A tryptophan on an exposed strand, close to a lysine and flanked by helices, is the most distinctive residue of this site on the preprotein translocase subunit SecB from Streptomyces. The binder is a 93-residue minibinder. All structures and binding outcomes here come from computation, and none has been measured in an experiment.

Target sequence: MTRKQERAKQPIKGPELGTLIDNAELQDVVFLELHGARLGVDDVSKLPPPDGTTMKVWFRADSDQIQVRCRLELRTSEAQFRADAAAAFVITGELPTDEGVQAGFTQRIGVAVVYPYLREAVHDLARRLGVEPPILSLIAQSLEKLHTDTSSS

Starting binder sequence: GKKKRRKLGDPFKLPVKLKPDGSANPLIFKLDTGDVFEIKVKLEGDVEIEIRVFKDKNGNDITATLRLKRNPDDPNEAEVEVELEIEEDDDDQ

Predicted starting complex, target first:
């Protein structure tokens, strides 16, 4: 009879990207800031102008959740906009500890979830201000590269 | 739409020093055309991606993609991977 030995210690590993994706469930998308202002109107509160059209995306892990937050900032000839939102994912397994897995989740999953909300929000702000909705095709093209193949080698 | 993008050189990595608020000295890029771009960086997470679109002096769109990660061994340091691309709207001549 072989006696059963207890394993007191095991290597602790974070999940691979595919496992993380399978274990992540989108819980909510929450806007943190929405701002739109017409240019050329006196006494209208404006944000500092961004350096071009800017999309910033960052990853955070906390307790049993992952958040991917995206901030879109842009300025047209008629108005300036900021939309800032975060997607919260509940994780049924271990949280990622590997930077590559965190980056992969962010660029392949998180951005794809949040960006459509930002696009709609900016479009809605533009309509409410009575200005042409801005065209975001260059941002969208860059996000498609992140989602499928970034060529980041 | 049928837009043509091309890389402006190979992607490259830079170490940057972070101030306590997560900001770093701006990244300065000079193109062969003489255009100078300043990209202000502020790391708000351990891993982040920034996409910035601006125009050169000829009206071409320049896209900068930055991948930022904090050094796990030194919280006052991050690595920034930079890729620059140019997109021109003259494919329909």
């Amino acid at each position: 009879m072989t006696r059963k030995q207890e394993r007191a210690k095991q290597p602790i590993k974070g999940p691979e990207l595919g496992t993380l994706i399978d274990n992540a469930e989108l819980q909510d998308v929450v806007f943190l800031e929405l701002h739109g202002a017409r240019l050329g109107v006196d006494d209208v509160s404006k944000l500092p102008p961004p350096d071009g059209t800017t999309m910033k995306v960052w990853f955070r892990a906390d307790s049993d959740q992952i958040q991917v937050r995206c901030r879109l900032e842009l300025r047209t000839s008629e108005a300036q906009f900021r939309a800032d939102a975060a997607a919260a994912f509940v994780i049924t397994g271990e949280l990622p500890t590997d930077e590559g897995v965190q980056a992969g989740f962010t660029q392949r999953i998180g951005v794809a979830v949040v960006y459509p909300y930002l696009r709609e929000a900016v479009h809605d702000l533009a309509r409410r201000l009575g200005v042409e909705p801005p065209i975001l095709s260059l941002i969208a093209q860059s996000l498609e590269k992140l989602h499928t193949d970034t060529s980041s080698s | 739409g049928k837009k043509k993008r091309r890389k402006l050189g190979d992607p490259f990595k830079l170490p940057v020093k972070l101030k306590p608020d997560g900001s770093a000295n701006p990244l300065i890029f000079k193109l062969d055309t003489g255009d100078v771009f300043e990209i202000k960086v502020k790391l708000e997470g351990d891993v982040e991606i920034e996409i910035r679109v601006f125009k050169d002096k000829n009206g071409n769109d320049i896209t900068a993609t930055l991948r930022l990660k904090r050094n796990p061994d030194d919280p006052n340091e991050a690595e920034v991977e930079v890729e620059l691309e140019i997109e021109e709207d003259d494919d329909d001549q």

In the starting model, the binder's fifth strand pairs with the target strand running from T53 to F59, which carries that tryptophan, W58, and the lysine, K56. Binder side chains also reach the target helices around A103 and L143. Each variant makes one swap in the working design, the best one so far.

## Variant 1: K69H

Does K69H make the binder bind the target better?

Prediction: Yes, binding goes up. On the binder's sixth strand, K69 rests against target E99 and forms a salt bridge with it. Histidine keeps the packing but gives up the bridge, so the contacts alone do not explain the gain. K69H enters the working design.

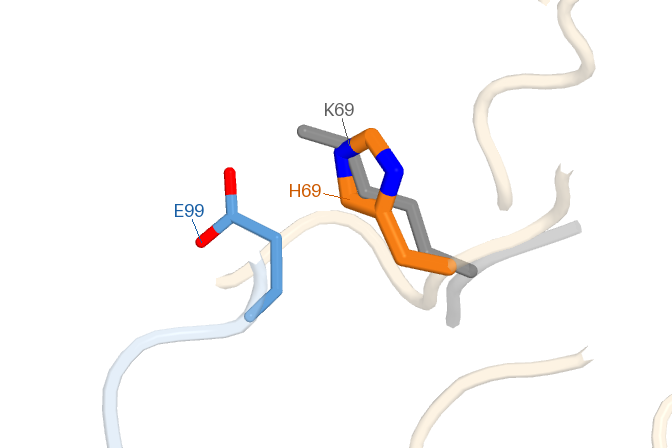
K69H beside target E99, with the old side chain in gray, the new one in orange and the target in blue. Only one of the repeated predictions is pictured each time, with dashes for its possible hydrogen bonds; some don't hold up in repeat predictions, and the text doesn't count them.

## Variant 2: E44D

If E44D were made, would binding to the target suffer?

Prediction: Yes, binding would suffer. From a binder loop, E44 lies against target K56 and W58, forms salt bridges with K56 and R71, and hydrogen-bonds to R60. Aspartate trades all this for a salt bridge with R60. It keeps the charge but probably lacks the reach, and E44 stays.

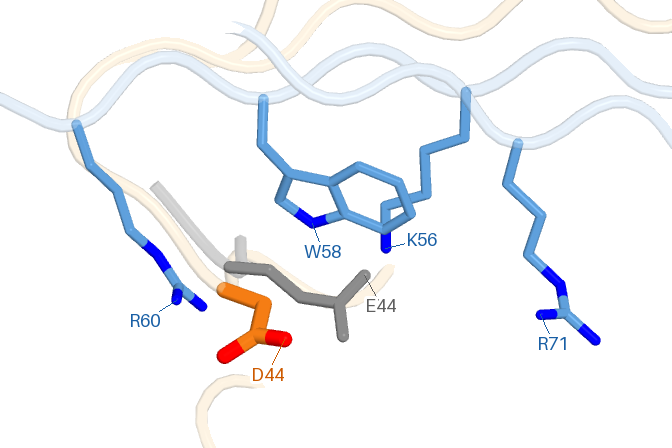
E44D with target K56, W58, R60 and R71.

## Variant 3: E44I

Would E44I likely compromise the binder's hold on the target?

Prediction: Yes, the hold likely weakens. Isoleucine still touches target W58 but cannot form salt bridges, and binder K42 and E48 also lose their links to target K56. A hydrophobic contact seems a poor substitute for this polar network, and the swap is dropped.

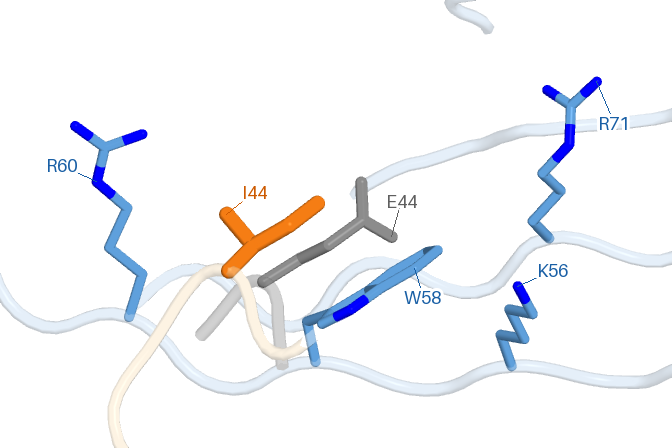
E44I with target K56, W58, R60 and R71.

## Variant 4: I49F

Does I49F improve binding?

Prediction: No, the variant binds worse. Binder I49, on the pairing strand, bonds through its backbone to target V57 and leans on Q107. Phenylalanine keeps both contacts and adds packing against target V57, V111, L143 and L146, but binder V47 loses its backbone bond to target F59. The larger ring may disturb the strand pairing, so more contact need not mean a better fit. I49 remains.

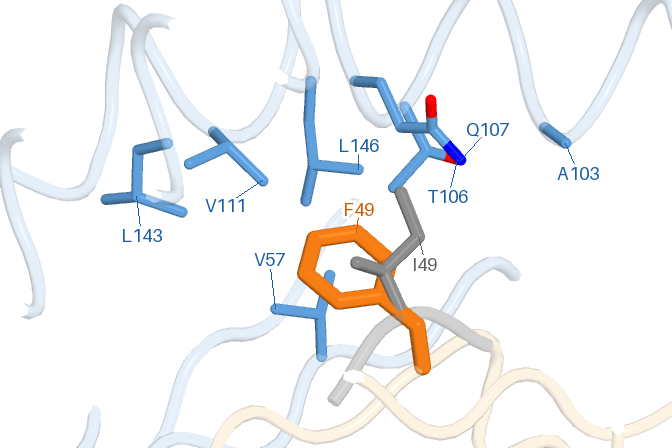
I49F among target V57, Q107, V111, L143 and L146.

## Variant 5: E44Y

Would binding suffer with E44Y?

Prediction: Yes, it would fall. Tyrosine lies against target W58 but loses the glutamate's contacts with K56, R60 and R71. As with aspartate and isoleucine, losing the bridges to K56 and R71 is a plausible cause in this design. The glutamate is kept.

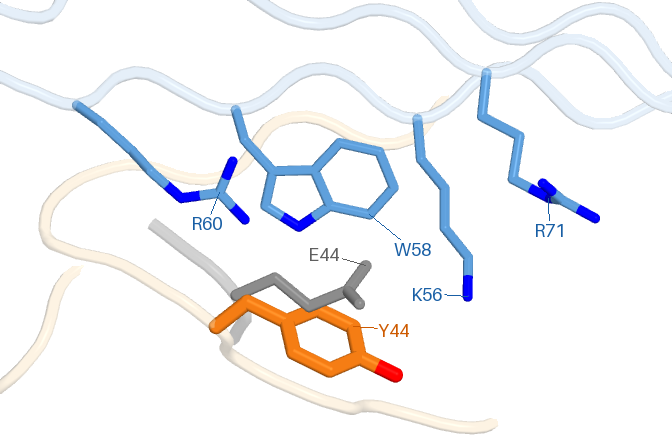
E44Y with target K56, W58, R60 and R71.

## Variant 6: E50D

Is E50D likely to compromise the hold on the target?

Prediction: Unlikely; the hold probably stays the same. E50, on the binder's pairing strand, only grazes target M55 and K56. Aspartate settles against K56, and binder I49 picks up target L146, without a clear benefit. Either acid appears acceptable, and the working design is unchanged.

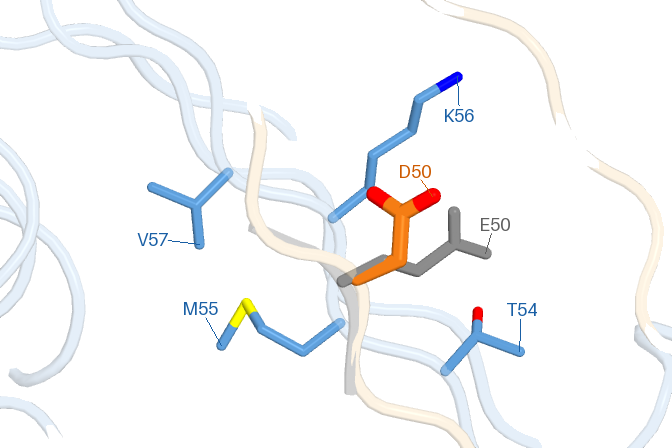
E50D beside target T54, M55, K56 and V57.

## Variant 7: F54K

Does F54K help the binder bind?

Prediction: No, binding is far worse. Binder F54, further along the pairing strand, hardly meets the target, just brushing D51. With lysine there, the model finds no reliable placement for the binder. So slight a contact cannot explain the loss; the ring may instead support the binder's own structure. F54 stays.

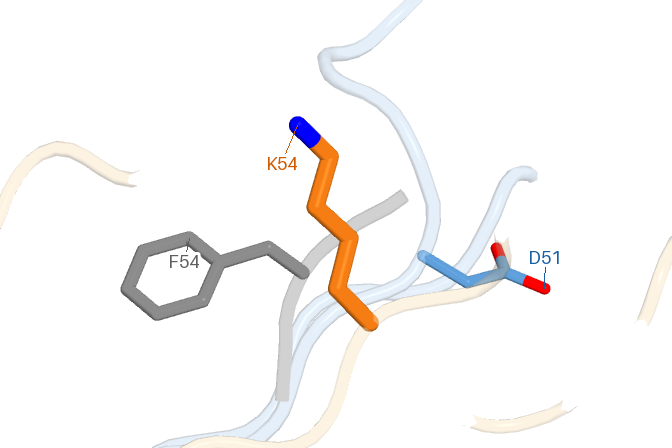
F54K near target D51.

## Variant 8: R52K

If R52K were made, would binding suffer?

Prediction: No, it would hold steady. On the pairing strand, binder R52 forms a salt bridge with target D51 and rests on T54. Lysine retains only the T54 contact, while binder E50 gains one with T54 and H69 bonds to target E99. The bridge seems dispensable, but the swap is not adopted.

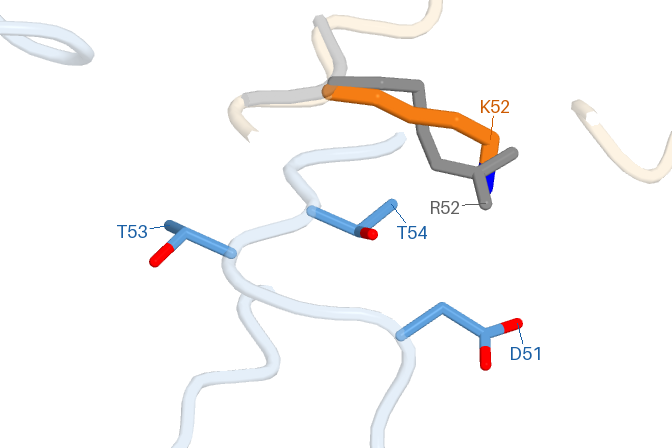
R52K with target D51, T53 and T54.

## Variant 9: K42D

Would K42D be likely to loosen the binder's hold?

Prediction: Yes, it likely would. Binder K42, in a loop, makes a backbone hydrogen bond to target K56. Aspartate replaces that with a salt bridge, but binder E44 loses its packing on target K56 and W58 and its bond to R60. The new charge pair may come at its neighbour's expense. K42 is retained.

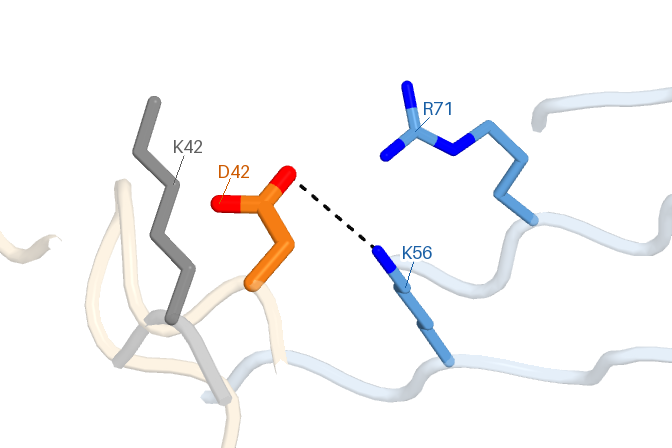
K42D with target K56 and R71.

## Variant 10: V47W

Does V47W make for better binding?

Prediction: Yes, binding rises. Binder V47, on the pairing strand, bonds through its backbone to target F59 and touches E99, Q102 and A103 on a helix. Tryptophan loses the backbone bond but packs against all four residues plus T106, and hydrogen-bonds to Q102. Its broad ring probably fills the space between strand and helix better. Binder E44 also rearranges, giving up its packing and its bond to target R60 while gaining a hydrogen bond to W58. V47W is carried forward.

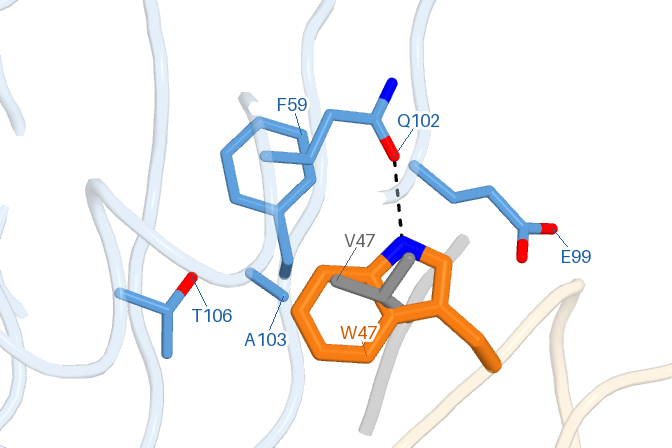
V47W against target F59, E99, Q102, A103 and T106.

## Variant 11: E44I

With W47 in the binder, would E44I hurt binding?

Prediction: No, binding would stay about level. Binder E44 now has a salt bridge with target K56 and a hydrogen bond to W58. Isoleucine makes no lasting contact, and binder E48 shifts from K56 to W58. The swap that hurt earlier may be tolerated because E44 has already lost much of its network. The working design keeps E44.

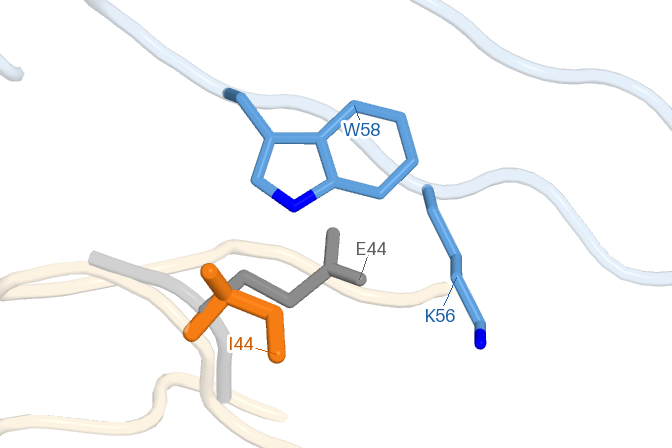
E44I near target K56 and W58.

## Variant 12: E48M

Is E48M likely to compromise the hold?

Prediction: Unlikely; the hold probably tightens. On the pairing strand, binder E48 packs against target K56 and forms a salt bridge with it. Methionine gives up the bridge and lies across both K56 and W58, while binder E50 and R52 gain contacts with target T54. A flexible nonpolar chain plausibly suits the tryptophan ring and the lysine's hydrocarbon stem. E48M joins the working design.

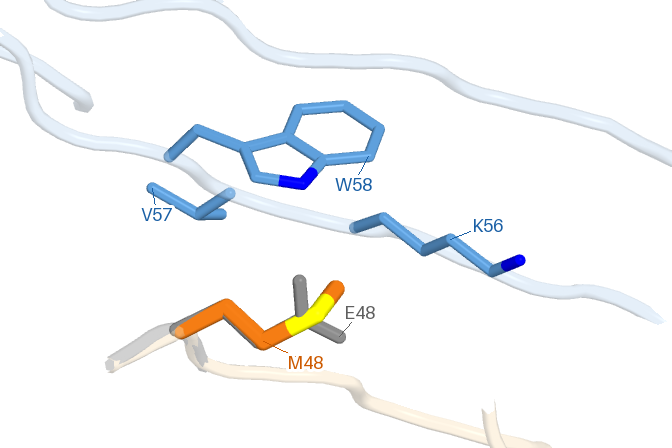
E48M over target K56, V57 and W58.

## Variant 13: W47Y

Does W47Y strengthen binding?

Prediction: No, it weakens binding. Tyrosine keeps the tryptophan's packing on target F59, A103 and T106, restores the backbone bond to F59 and hydrogen-bonds to Q107. However, it loses E99 and Q102, including the hydrogen bond to the latter. Wide coverage of this helix seems to matter more than the new bonds, and the binder keeps W47.

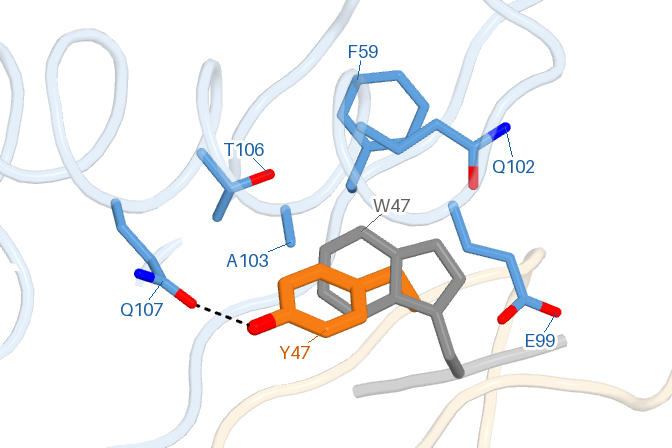
W47Y with target F59, E99, Q102, A103, T106 and Q107.

## Variant 14: E44V

If E44V were made, would binding drop?

Prediction: No, it would change little. At this stage binder E44 touches and hydrogen-bonds to target W58, without its former salt bridges. Valine only skims W58. This supports the idea that the loop position matters less once W47 is present. The swap is set aside.

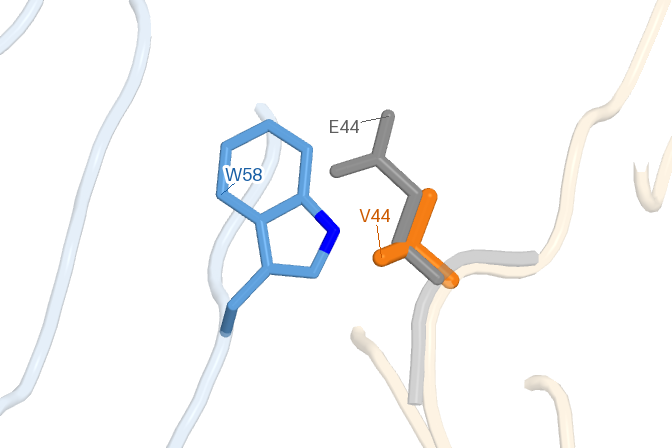
E44V beside target W58.

## Variant 15: I51E

Would I51E likely undermine the hold on the target?

Prediction: Yes, and severely. Binder I51 bonds through its backbone to target M55 and nestles against I139, S142 and L143. Glutamate keeps the backbone bond, touches L138 and hydrogen-bonds to S142, but loses the original packing. The binder shifts, and its R5 loses hydrogen bonds to target L138 and S142. A charge is probably costly in this largely hydrophobic patch. I51 stays.

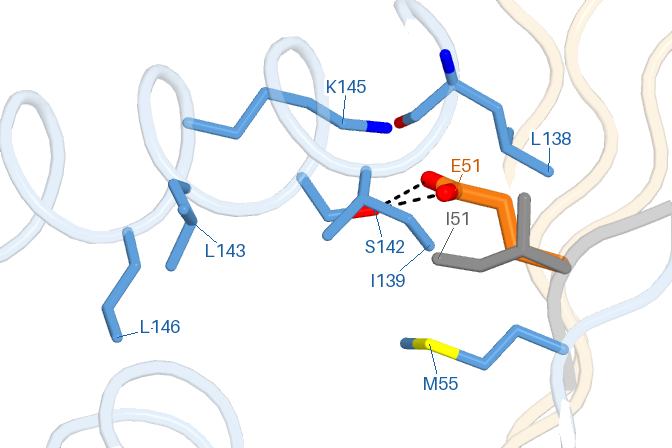
I51E with target M55, L138, I139, S142 and L143.

## Variant 16: K7R

Does K7R make the binder bind better?

Prediction: No, binding stays about the same. K7, on the binder's first strand, has only a faint contact with target K145. Arginine brings its positive charge close to that lysine, which offers no attraction yet carries no clear penalty. The swap is not kept.

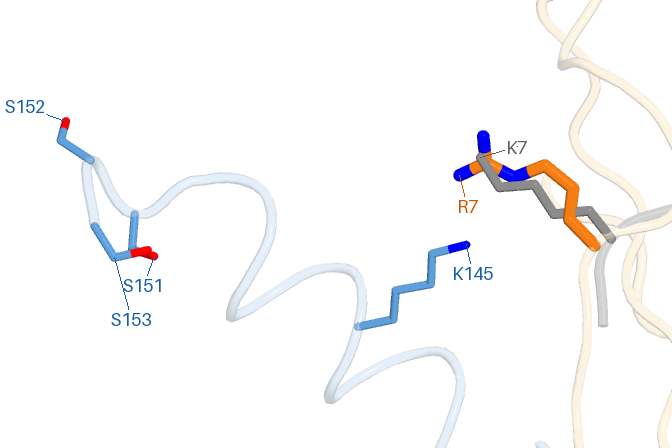
K7R near target K145, S151, S152 and S153.

## What the predictions favor

The best design carries K69H+V47W+E48M. It is predicted to bind far better than the start, and its interface is modelled with confidence.

Final binder sequence: GKKKRRKLGDPFKLPVKLKPDGSANPLIFKLDTGDVFEIKVKLEGDWMIEIRVFKDKNGNDITATLRLHRNPDDPNEAEVEVELEIEEDDDDQ

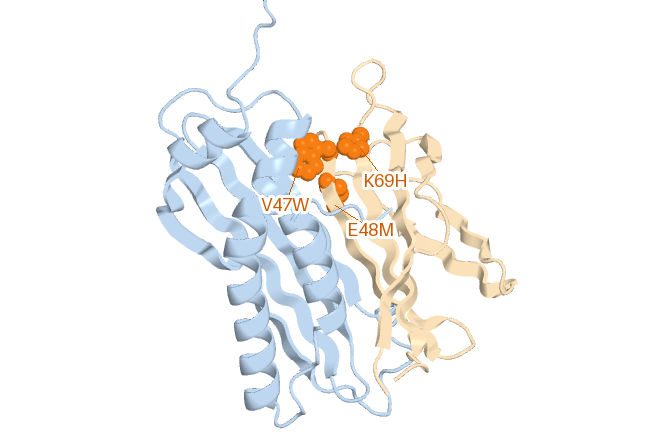
The final complex, with the target in pale blue, the binder in pale orange and the side chains that differ from the start as orange spheres.

The modelled interface rests on strand pairing, with binder I49, I51 and V53 bonded through their backbones to target V57, M55 and T53. Along that binder strand, the predictions favor tryptophan at 47 to span target F59 and the E99 to T106 helix face, methionine at 48 over target K56 and W58, and hydrophobic isoleucine at 51 against target I139 and L143. They also prefer histidine to lysine at binder position 69, beside target E99, for reasons the contacts leave unclear.

Binder positions 7, 50 and 52 tolerate conservative swaps. Position 44 favors glutamate while it bridges target K56 and R71, but accepts isoleucine or valine in the designs with W47. Binder R5 bonds to the target helix around S142, and E83 and E85 pair with target K145, though no swap tests them.

The predictions argue most strongly against glutamate at binder position 51 and lysine in place of F54. They also disfavor phenylalanine at 49, tyrosine in place of W47 and aspartate at 42. An added salt bridge or extra contact is no guarantee of better predicted binding here, especially when neighbouring residues lose their own.